# Tuning a nanobody against a WYL domain-containing protein

The target is a WYL domain-containing protein from Pseudomonadota, possibly a single domain of it. The site is mostly β-strand, mixing charged side chains such as glutamate and lysine with hydrophobic valine and isoleucine, and it extends into nearby loops.

Target sequence: MWSDEQKFEVVIKVTNVVAEYFQRRDLIVGQVIEKELIDGGLIISSKVSHKNEILPVVQYWLPHLRIISPENLQQELEAKMKKYLGI

Starting nanobody (VHH): QVQLVESGGGLVQAGGSLRLSCAASGSIDSDNRMGWYRQAPGKQRELVAAINTRGRIVYADSVKGRFTISRDNAKNTVYLQMNSLKPGDTAVYYCNLWDFTTYDVETYWGQGTQVTVSS

This is the structural model for those sequences.
């Protein structure tokens, strides 16, 4: 046993536009579909040890994934996008 | 608007037990998840246990066999029975609710209750 990594939970909303990709396979480590929304979107969760296990996936699928929790990760993502856009 | 009120925290000796309660009030959808997270100084908030309205339960590996989560759906109240407490369980414990609305999820947090386990 080399280390105990503290994992934290991430909750993500997936729009109906891309939901079928997440239903057909796990695109996020330890992906759990918590709810299928009436419009065809998804609420999913994941346990990760580091934000780098989740942020690249969320960035790849923008604007169809939004981090609901922890809010600081969504805020970090939004700050990166604002810096890129010069706003 | 939803409010979460925790109770049951306190100081206990190692090996002891505590029972936490969290009552949710307000307009809450019939499909939801309630649970407990904890945060020790300098650490990230971590999931301890959660239970949804259909009875699906998850536990952190560090508490399995020692902690038991249950809920009363009619009262929108979740309970955490914490047995065989260890100094490493010392943290602020937060009640959490995921309320699955028609098109989204809304998340709510309690103010937290301190649990201190002395050796």
């Amino acid at each position: 046993m080399w280390s105990d990594e503290q994992k934290f939970e991430v909750v993500i909303k997936v729009t109906n536009v891309v939901a079928e990709y997440f239903q057909r396979r796990d695109l996020i480590v330890g992906q759990v579909i918590e709810k299928e929304l009436i419009d065809g979107g998804l609420i999913i969760s994941s346990k990760v040890s580091h934000k780098n296990e989740i942020l690249p996936v969320v960035q790849y699928w923008l604007p169809h994934l939004r981090i609901i929790s922890p809010e600081n990760l969504q805020q970090e993502l939004e700050a990166k996008m604002k810096k890129y856009l010069g706003i | 608007q939803v409010q979460l009120v925790e109770s049951g925290g306190g100081l206990v000796q190692a090996g002891g037990s505590l029972r936490l309660s969290c009552a949710a009030s307000g307009s809450i959808d019939s499909d939801n998840r309630m649970g407990w997270y904890r945060q020790a100084p300098g650490k990230q908030r971590e999931l301890v246990a959660a239970i949804n309205t259909r009875g699906r339960i998850v536990y952190a590996d560090s508490v399995k066999g020692r902690f038991t989560i249950s809920r009363d759906n009619a009262k929108n109240t979740v309970y955490l029975q914490m047995n065989s407490l260890k100094p490493g369980d010392t943290a602020v414990y937060y009640c959490n609710l995921w309320d699955f609305t028609t098109y989204d999820v809304e998340t709510y947090w309690g103010q937290g209750t301190q649990v201190t386990v002395s050796s």

Numbering runs sequentially along each chain rather than following an antibody scheme. Nothing here is measured: the structures are predicted, and each binding change reflects how a model rates the mutant's interface.

At the start, the nanobody's Asp31, Arg33, Arg56 and Asp104 form salt bridges with the target's Lys35, Glu9, Glu34 and Lys13, respectively, while Trp98, Phe100 and Tyr103 in CDR3 pack against the site. Each mutant is compared with the parent sequence, meaning the best design so far.

## 1. Y59F

Y59F, in CDR2, is predicted to be tolerated, with essentially no change. Tyrosine and phenylalanine both only graze the target's Lys47, so the hydroxyl appears to contribute little. The parent sequence keeps Tyr59.

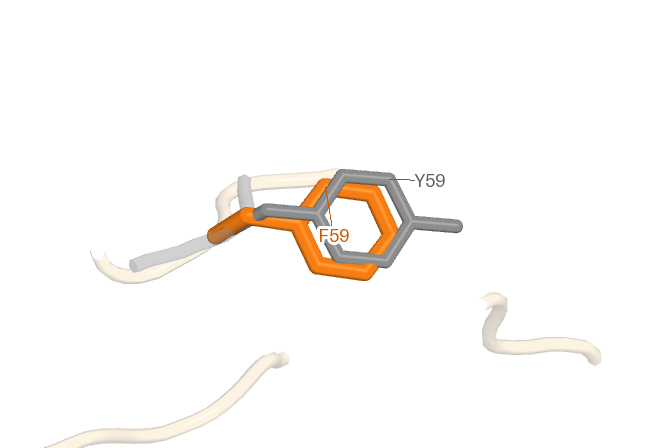
Y59F, with the old side chain in gray and the new in orange; target residues are blue in close-ups, but none is near enough to appear here. Dashes in these pictures mark polar contacts in a single prediction; the description keeps to bonds found in a majority of the models.

## 2. F100L and Y103F

Together, F100L and Y103F in CDR3 are predicted to be severely damaging. In the parent sequence, Phe100 packs against the target's Glu34, Lys35 and Ile43, while Tyr103 rests on Asp39 and makes a backbone hydrogen bond to Lys13. The mutant has no reliable pose. Losing either the ring at 100 or the hydroxyl at 103 could be responsible.

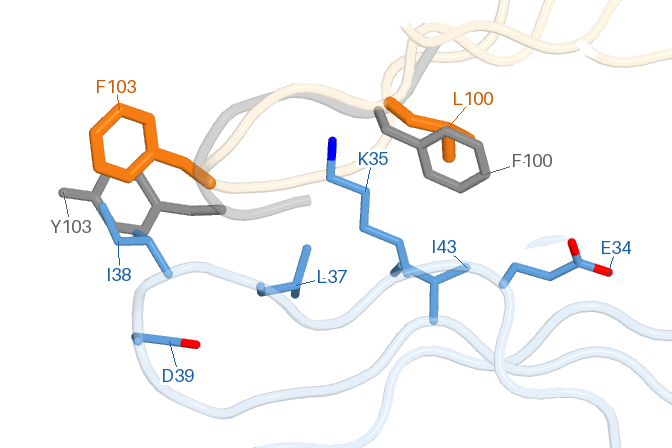
F100L and Y103F near the target's Glu34, Lys35, Asp39 and Ile43.

## 3. T101I

The CDR3 substitution T101I gives a better predicted binder and is carried forward. The contacts do not explain why. Isoleucine, like threonine, merely brushes the target's Leu37, and the nanobody's Asp104 loses its packing and salt bridge with Lys13. That bridge is apparently dispensable.

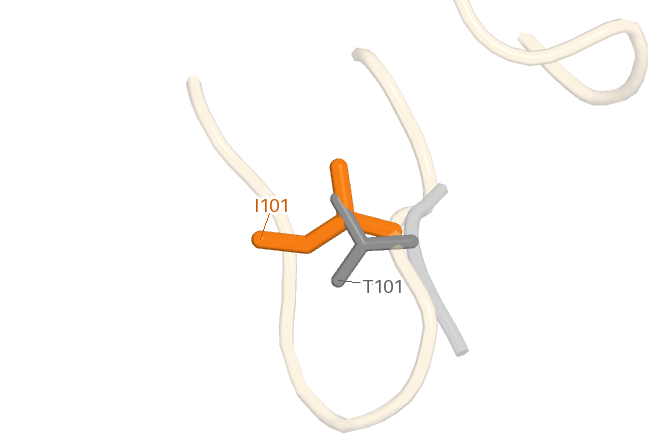
T101I, with no target residue close enough to be drawn.

## 4. F100L and T102Q

Combining F100L with T102Q is computed to be strongly unfavorable, and no dependable pose emerges. Thr102 makes only glancing contact with the target's Leu37 and Ile38, whereas Phe100 covers Glu34, Lys35 and Ile43. This second setback involving Leu100 casts suspicion on it, but the longer Gln102 could also interfere.

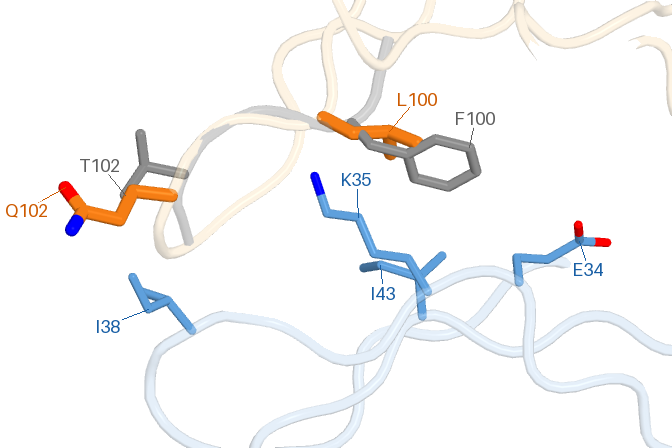
F100L and T102Q beside the target's Glu34, Lys35, Ile38 and Ile43.

## 5. T102G

T102G is predicted to be advantageous and joins the parent sequence. Where threonine skimmed the target's Leu37 and Ile38, glycine makes a backbone hydrogen bond to Lys35. With no side chain and more backbone freedom, it may let CDR3 settle closer.

The pose also shifts. The nanobody's Asp29 takes over the Lys35 salt bridge from Asp31, and its Asn52 gains hydrogen bonds to Glu34 and the Ile33 backbone. Target Glu34 loses its bridge with Arg56 and its packing with Trp98.

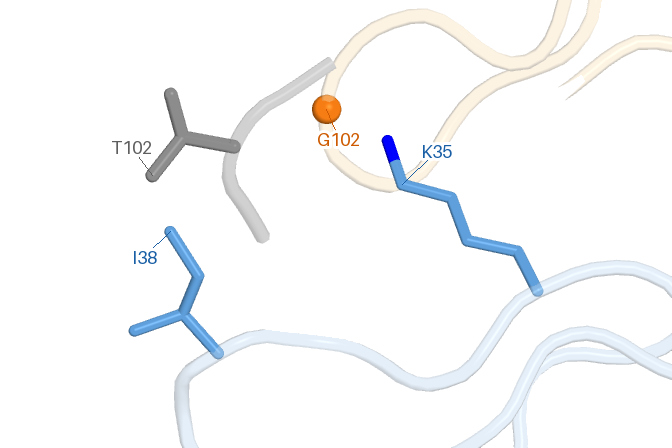
T102G with the target's Lys35 and Ile38.

## 6. G102W and Y103K

The mutant carrying G102W and Y103K is a far poorer predicted binder. In the parent sequence, Gly102 bonds to the target's Lys35, and Tyr103 now packs on Lys13, Leu37 and Asp39, also hydrogen bonding to Asp39. The mutant cannot be placed with confidence. Tryptophan may crowd the loop, or lysine may replace the ring poorly.

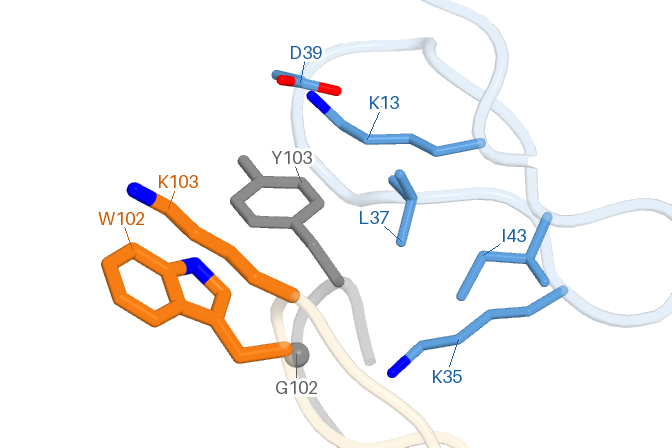
G102W and Y103K laid onto the earlier pose, near the target's Lys13, Lys35, Leu37 and Asp39.

## 7. Y103T

Y103T alone is markedly inferior by the score. Threonine still touches the target's Asp39 and makes a backbone hydrogen bond to Lys13, but it lacks tyrosine's packing on Lys13 and Leu37 and its hydrogen bond to Asp39.

The pose moves, restoring the original salt bridges of the nanobody's Asp31 and Arg56 and bringing its Leu47 against target Glu9. The Asp29 bridge and both Asn52 hydrogen bonds disappear. The ring may help hold the parent's pose.

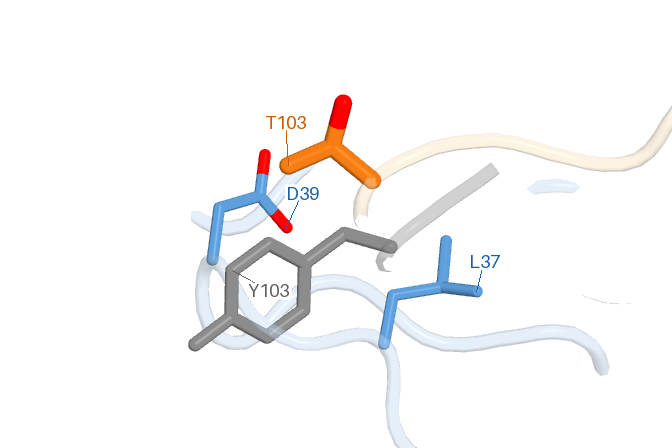
Y103T, with the old binder laid onto the new pose, beside the target's Leu37 and Asp39.

## 8. Y103R

Y103R is also computed to be highly unfavorable. Arginine might seem a natural partner for the target's Asp39, yet it only packs there, forming no salt bridge. Tyrosine's hydrogen bond and its contacts with Lys13 and Leu37 are lost. Length and opposite charge seem not to replace a flat ring.

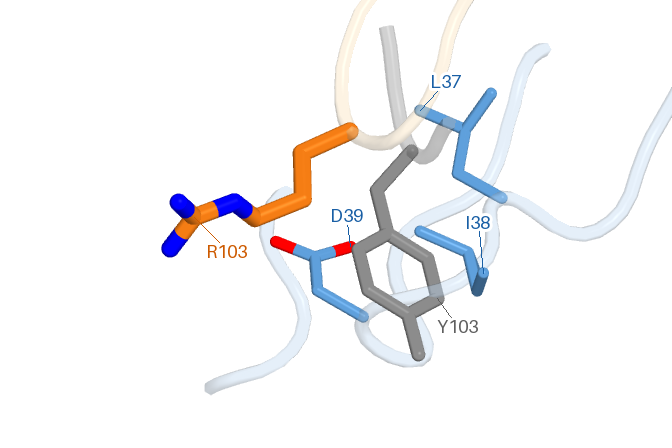
Y103R, with the old binder laid onto the new pose, near the target's Leu37, Ile38 and Asp39.

## 9. D29S and D31Q

D29S and D31Q, both in CDR1, yield a better predicted binder that becomes the parent sequence. Ser29 gives up the salt bridge to the target's Lys35 and has no stable contact. Gln31 keeps the packing on Lys35 and adds a hydrogen bond to the Glu36 backbone. Glutamine's longer reach may help, as may shedding two negative charges near an acidic strand, but the two substitutions are not tested separately.

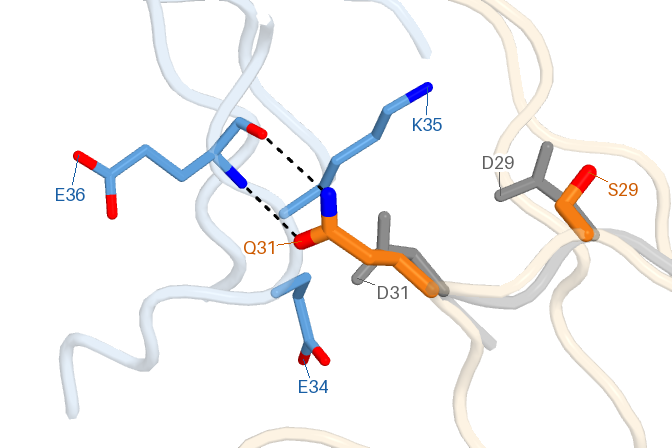
D29S and D31Q alongside the target's Glu34, Lys35 and Glu36.

## 10. Y103V

With Y103V, predicted binding is much poorer and the pose becomes uncertain. Tyr103 by now packs on the target's Gly41 as well as Lys13, Leu37 and Asp39. Valine is hydrophobic, but probably too short to span them, and its side chain cannot hydrogen bond to Asp39.

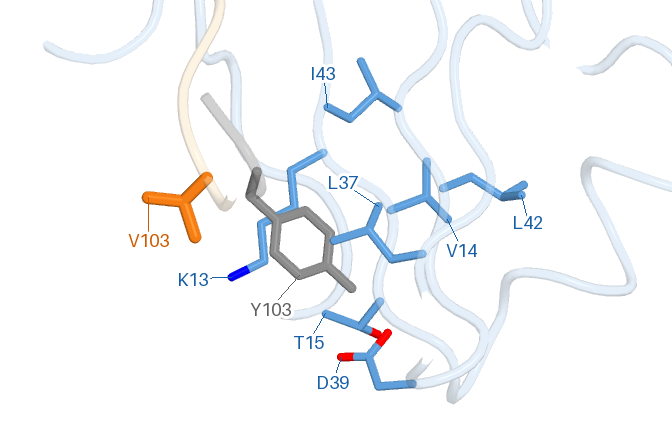
Y103V laid onto the earlier pose, among the target's Lys13, Leu37, Asp39 and Ile43.

## 11. R33P and Y103R

Pairing R33P in CDR1 with Y103R is predicted to be very damaging, leaving no credible pose. Proline removes the salt bridge to the target's Glu9 and constrains the backbone, while arginine replaces the ring lying on Lys13, Leu37, Asp39 and Gly41. Y103R already fared badly alone, so this says little about Arg33.

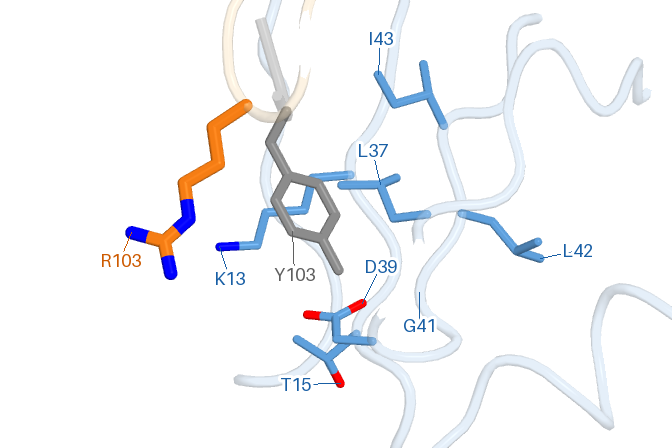
Y103R laid onto the earlier pose, near the target's Lys13, Leu37, Asp39 and Gly41.

## 12. F100Q and Y103Q

The F100Q and Y103Q mutant is far inferior by the score and has no trustworthy placement. Two rings go at once: Phe100 from the target's Glu34, Lys35 and Ile43, and Tyr103 from the patch around Asp39. Flexible, polar glutamines presumably cover these surfaces poorly.

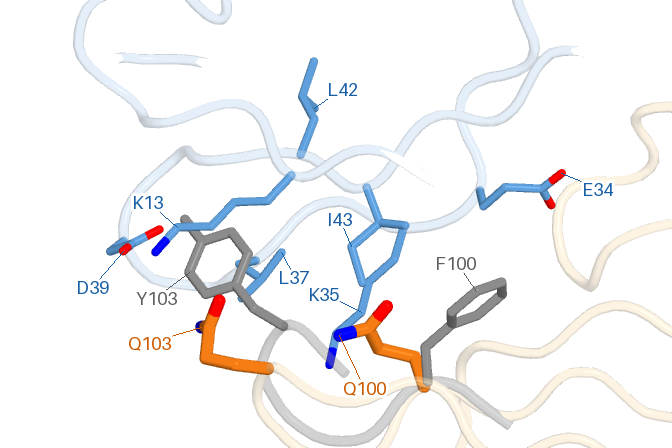
F100Q and Y103Q laid onto the earlier pose, with the target's Lys13, Glu34, Lys35 and Asp39.

## 13. F100I and D104L

F100I with D104L is computed to be sharply unfavorable, and the model settles on no clear pose. Asp104 hardly reaches the target's Ile43 and Ile68, so leucine might seem a good fit. Isoleucine, however, may not reproduce Phe100's packing or preserve its backbone hydrogen bond to Lys35. Neither substitution can be blamed individually.

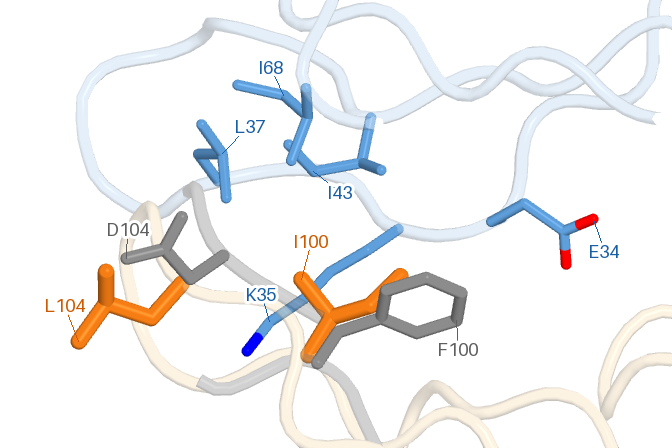
F100I and D104L near the target's Glu34, Lys35, Ile43 and Ile68.

## 14. N52H and R56G

In CDR2, N52H and R56G make a much poorer predicted binder, with no convincing pose. Asn52 hydrogen bonds to the target's Glu34 and Ile33 backbone, while Arg56 bonds to the backbone of target Gln31 and packs on Val32. Histidine changes the bonding geometry and glycine removes a side chain, so either could loosen this contact.

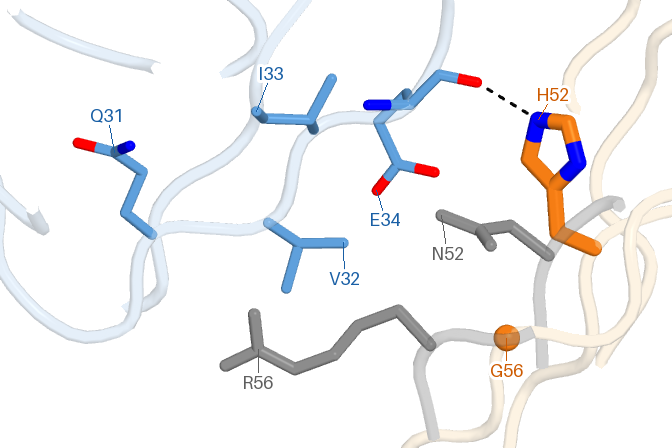
N52H and R56G beside the target's Gln31, Val32, Ile33 and Glu34.

## 15. W98F

W98F, in CDR3, is predicted to be severely damaging. Tryptophan packs across the target's Glu9, Val11 and Ser45, whereas the mutant has no well-defined pose. Aromatic character alone seems insufficient, and the larger indole is probably needed to fill this space.

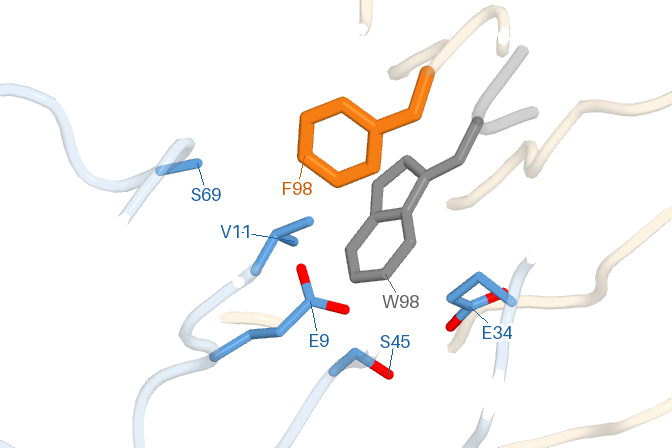
W98F with the target's Glu9, Val11, Glu34 and Ser45.

## 16. N52K

N52K is greatly inferior by the score. Lysine forms a salt bridge with the target's Glu34 and bonds to its backbone, replacing asparagine's hydrogen bonds to Glu34 and the Ile33 backbone.

The pose shifts, giving the nanobody's Gln31, Gly102 and Tyr103 new hydrogen bonds to Lys35, Ile38 and Lys13, respectively. However, Gln31 loses its Lys35 packing and Glu36 bond, and the nanobody's Arg54 leaves Ile33. The longer side chain may gain its bridge at the expense of overall fit.

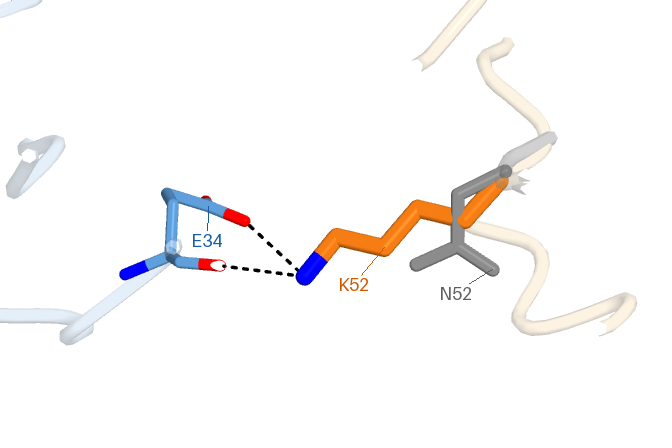
N52K, with the old binder laid onto the new pose, next to the target's Glu34.

## 17. V58F and G102F

V58F in CDR2 and G102F in CDR3 are together computed to be deeply unfavorable, leaving the pose unresolved. Val58 only grazes the target's Val32, while Gly102 makes the backbone bond to Lys35. Crowding at 102 is plausible, though bulk at 58 could also be responsible.

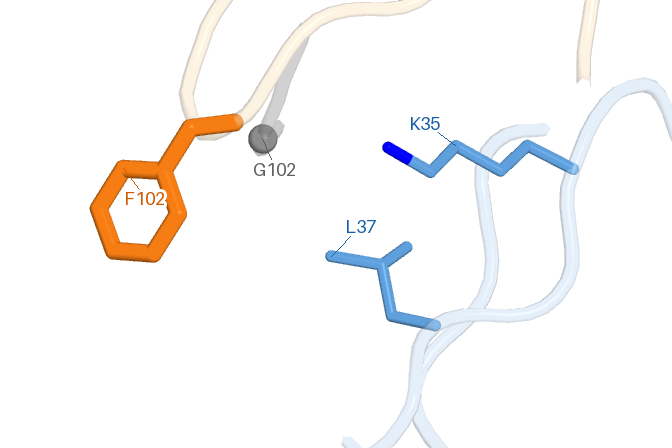
G102F laid onto the earlier pose, by the target's Lys35 and Leu37.

## 18. Y103T

Tried again with the CDR1 substitutions in place, Y103T remains a far poorer predicted binder, this time without a reliable pose. The altered CDR1 apparently cannot compensate for losing tyrosine's contacts with the target's Lys13, Leu37, Asp39 and Gly41.

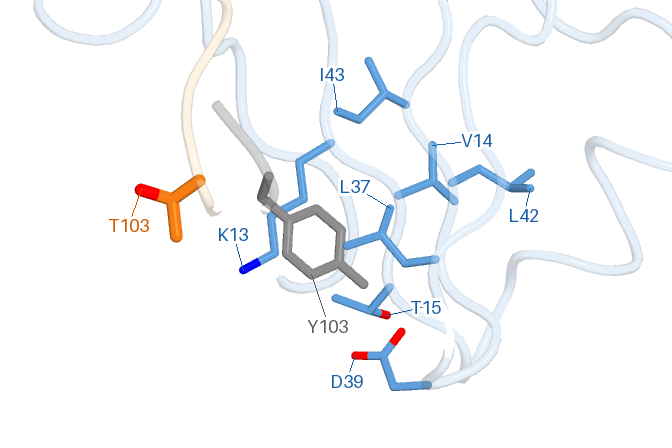
Y103T laid onto the earlier pose, among the target's Lys13, Leu37, Asp39 and Ile43.

## The resulting design

The best design carries D29S, D31Q, T101I and T102G. It is a far better predicted binder than the start, and its interface is modelled with confidence.

Final nanobody: QVQLVESGGGLVQAGGSLRLSCAASGSISSQNRMGWYRQAPGKQRELVAAINTRGRIVYADSVKGRFTISRDNAKNTVYLQMNSLKPGDTAVYYCNLWDFIGYDVETYWGQGTQVTVSS

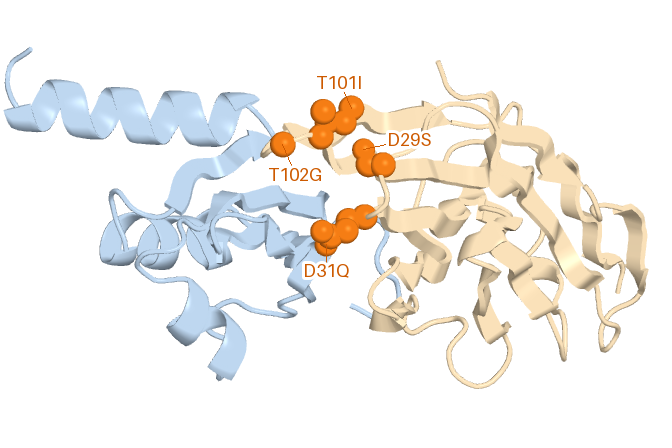
The final complex, with the target in pale blue, the nanobody in pale orange and the side chains that differ from the start as orange spheres.

## What this target wants from a binder

The predictions favor large aromatics in CDR3: Trp98 over the target's Glu9, Val11 and Ser45, and Tyr103 across Lys13, Leu37, Asp39 and Gly41, hydrogen bonding to Asp39. Phe100, against Glu34, Lys35 and Ile43, also looks important, although it is never changed alone. Between these rings, the predictions prefer isoleucine at 101, for unclear reasons, and glycine at 102, whose backbone bonds to Lys35.

Along the target strand from Gln31 to Glu36, the predictions favor polar side chains that bond to the backbone: the nanobody's Gln31 (introduced with Ser29), Asn52 and Arg56. The nanobody's Arg33 and Tyr37 engage target Glu9, and its Arg54 pairs with Glu36, though their individual value is untested.

The predictions argue against shrinking the rings at 98 and 103 and, less certainly, against replacing Phe100 or adding bulk at 102. They also discourage choosing residues by charge alone, since lysine at 52 and arginine at 103 both fare badly despite facing acidic partners.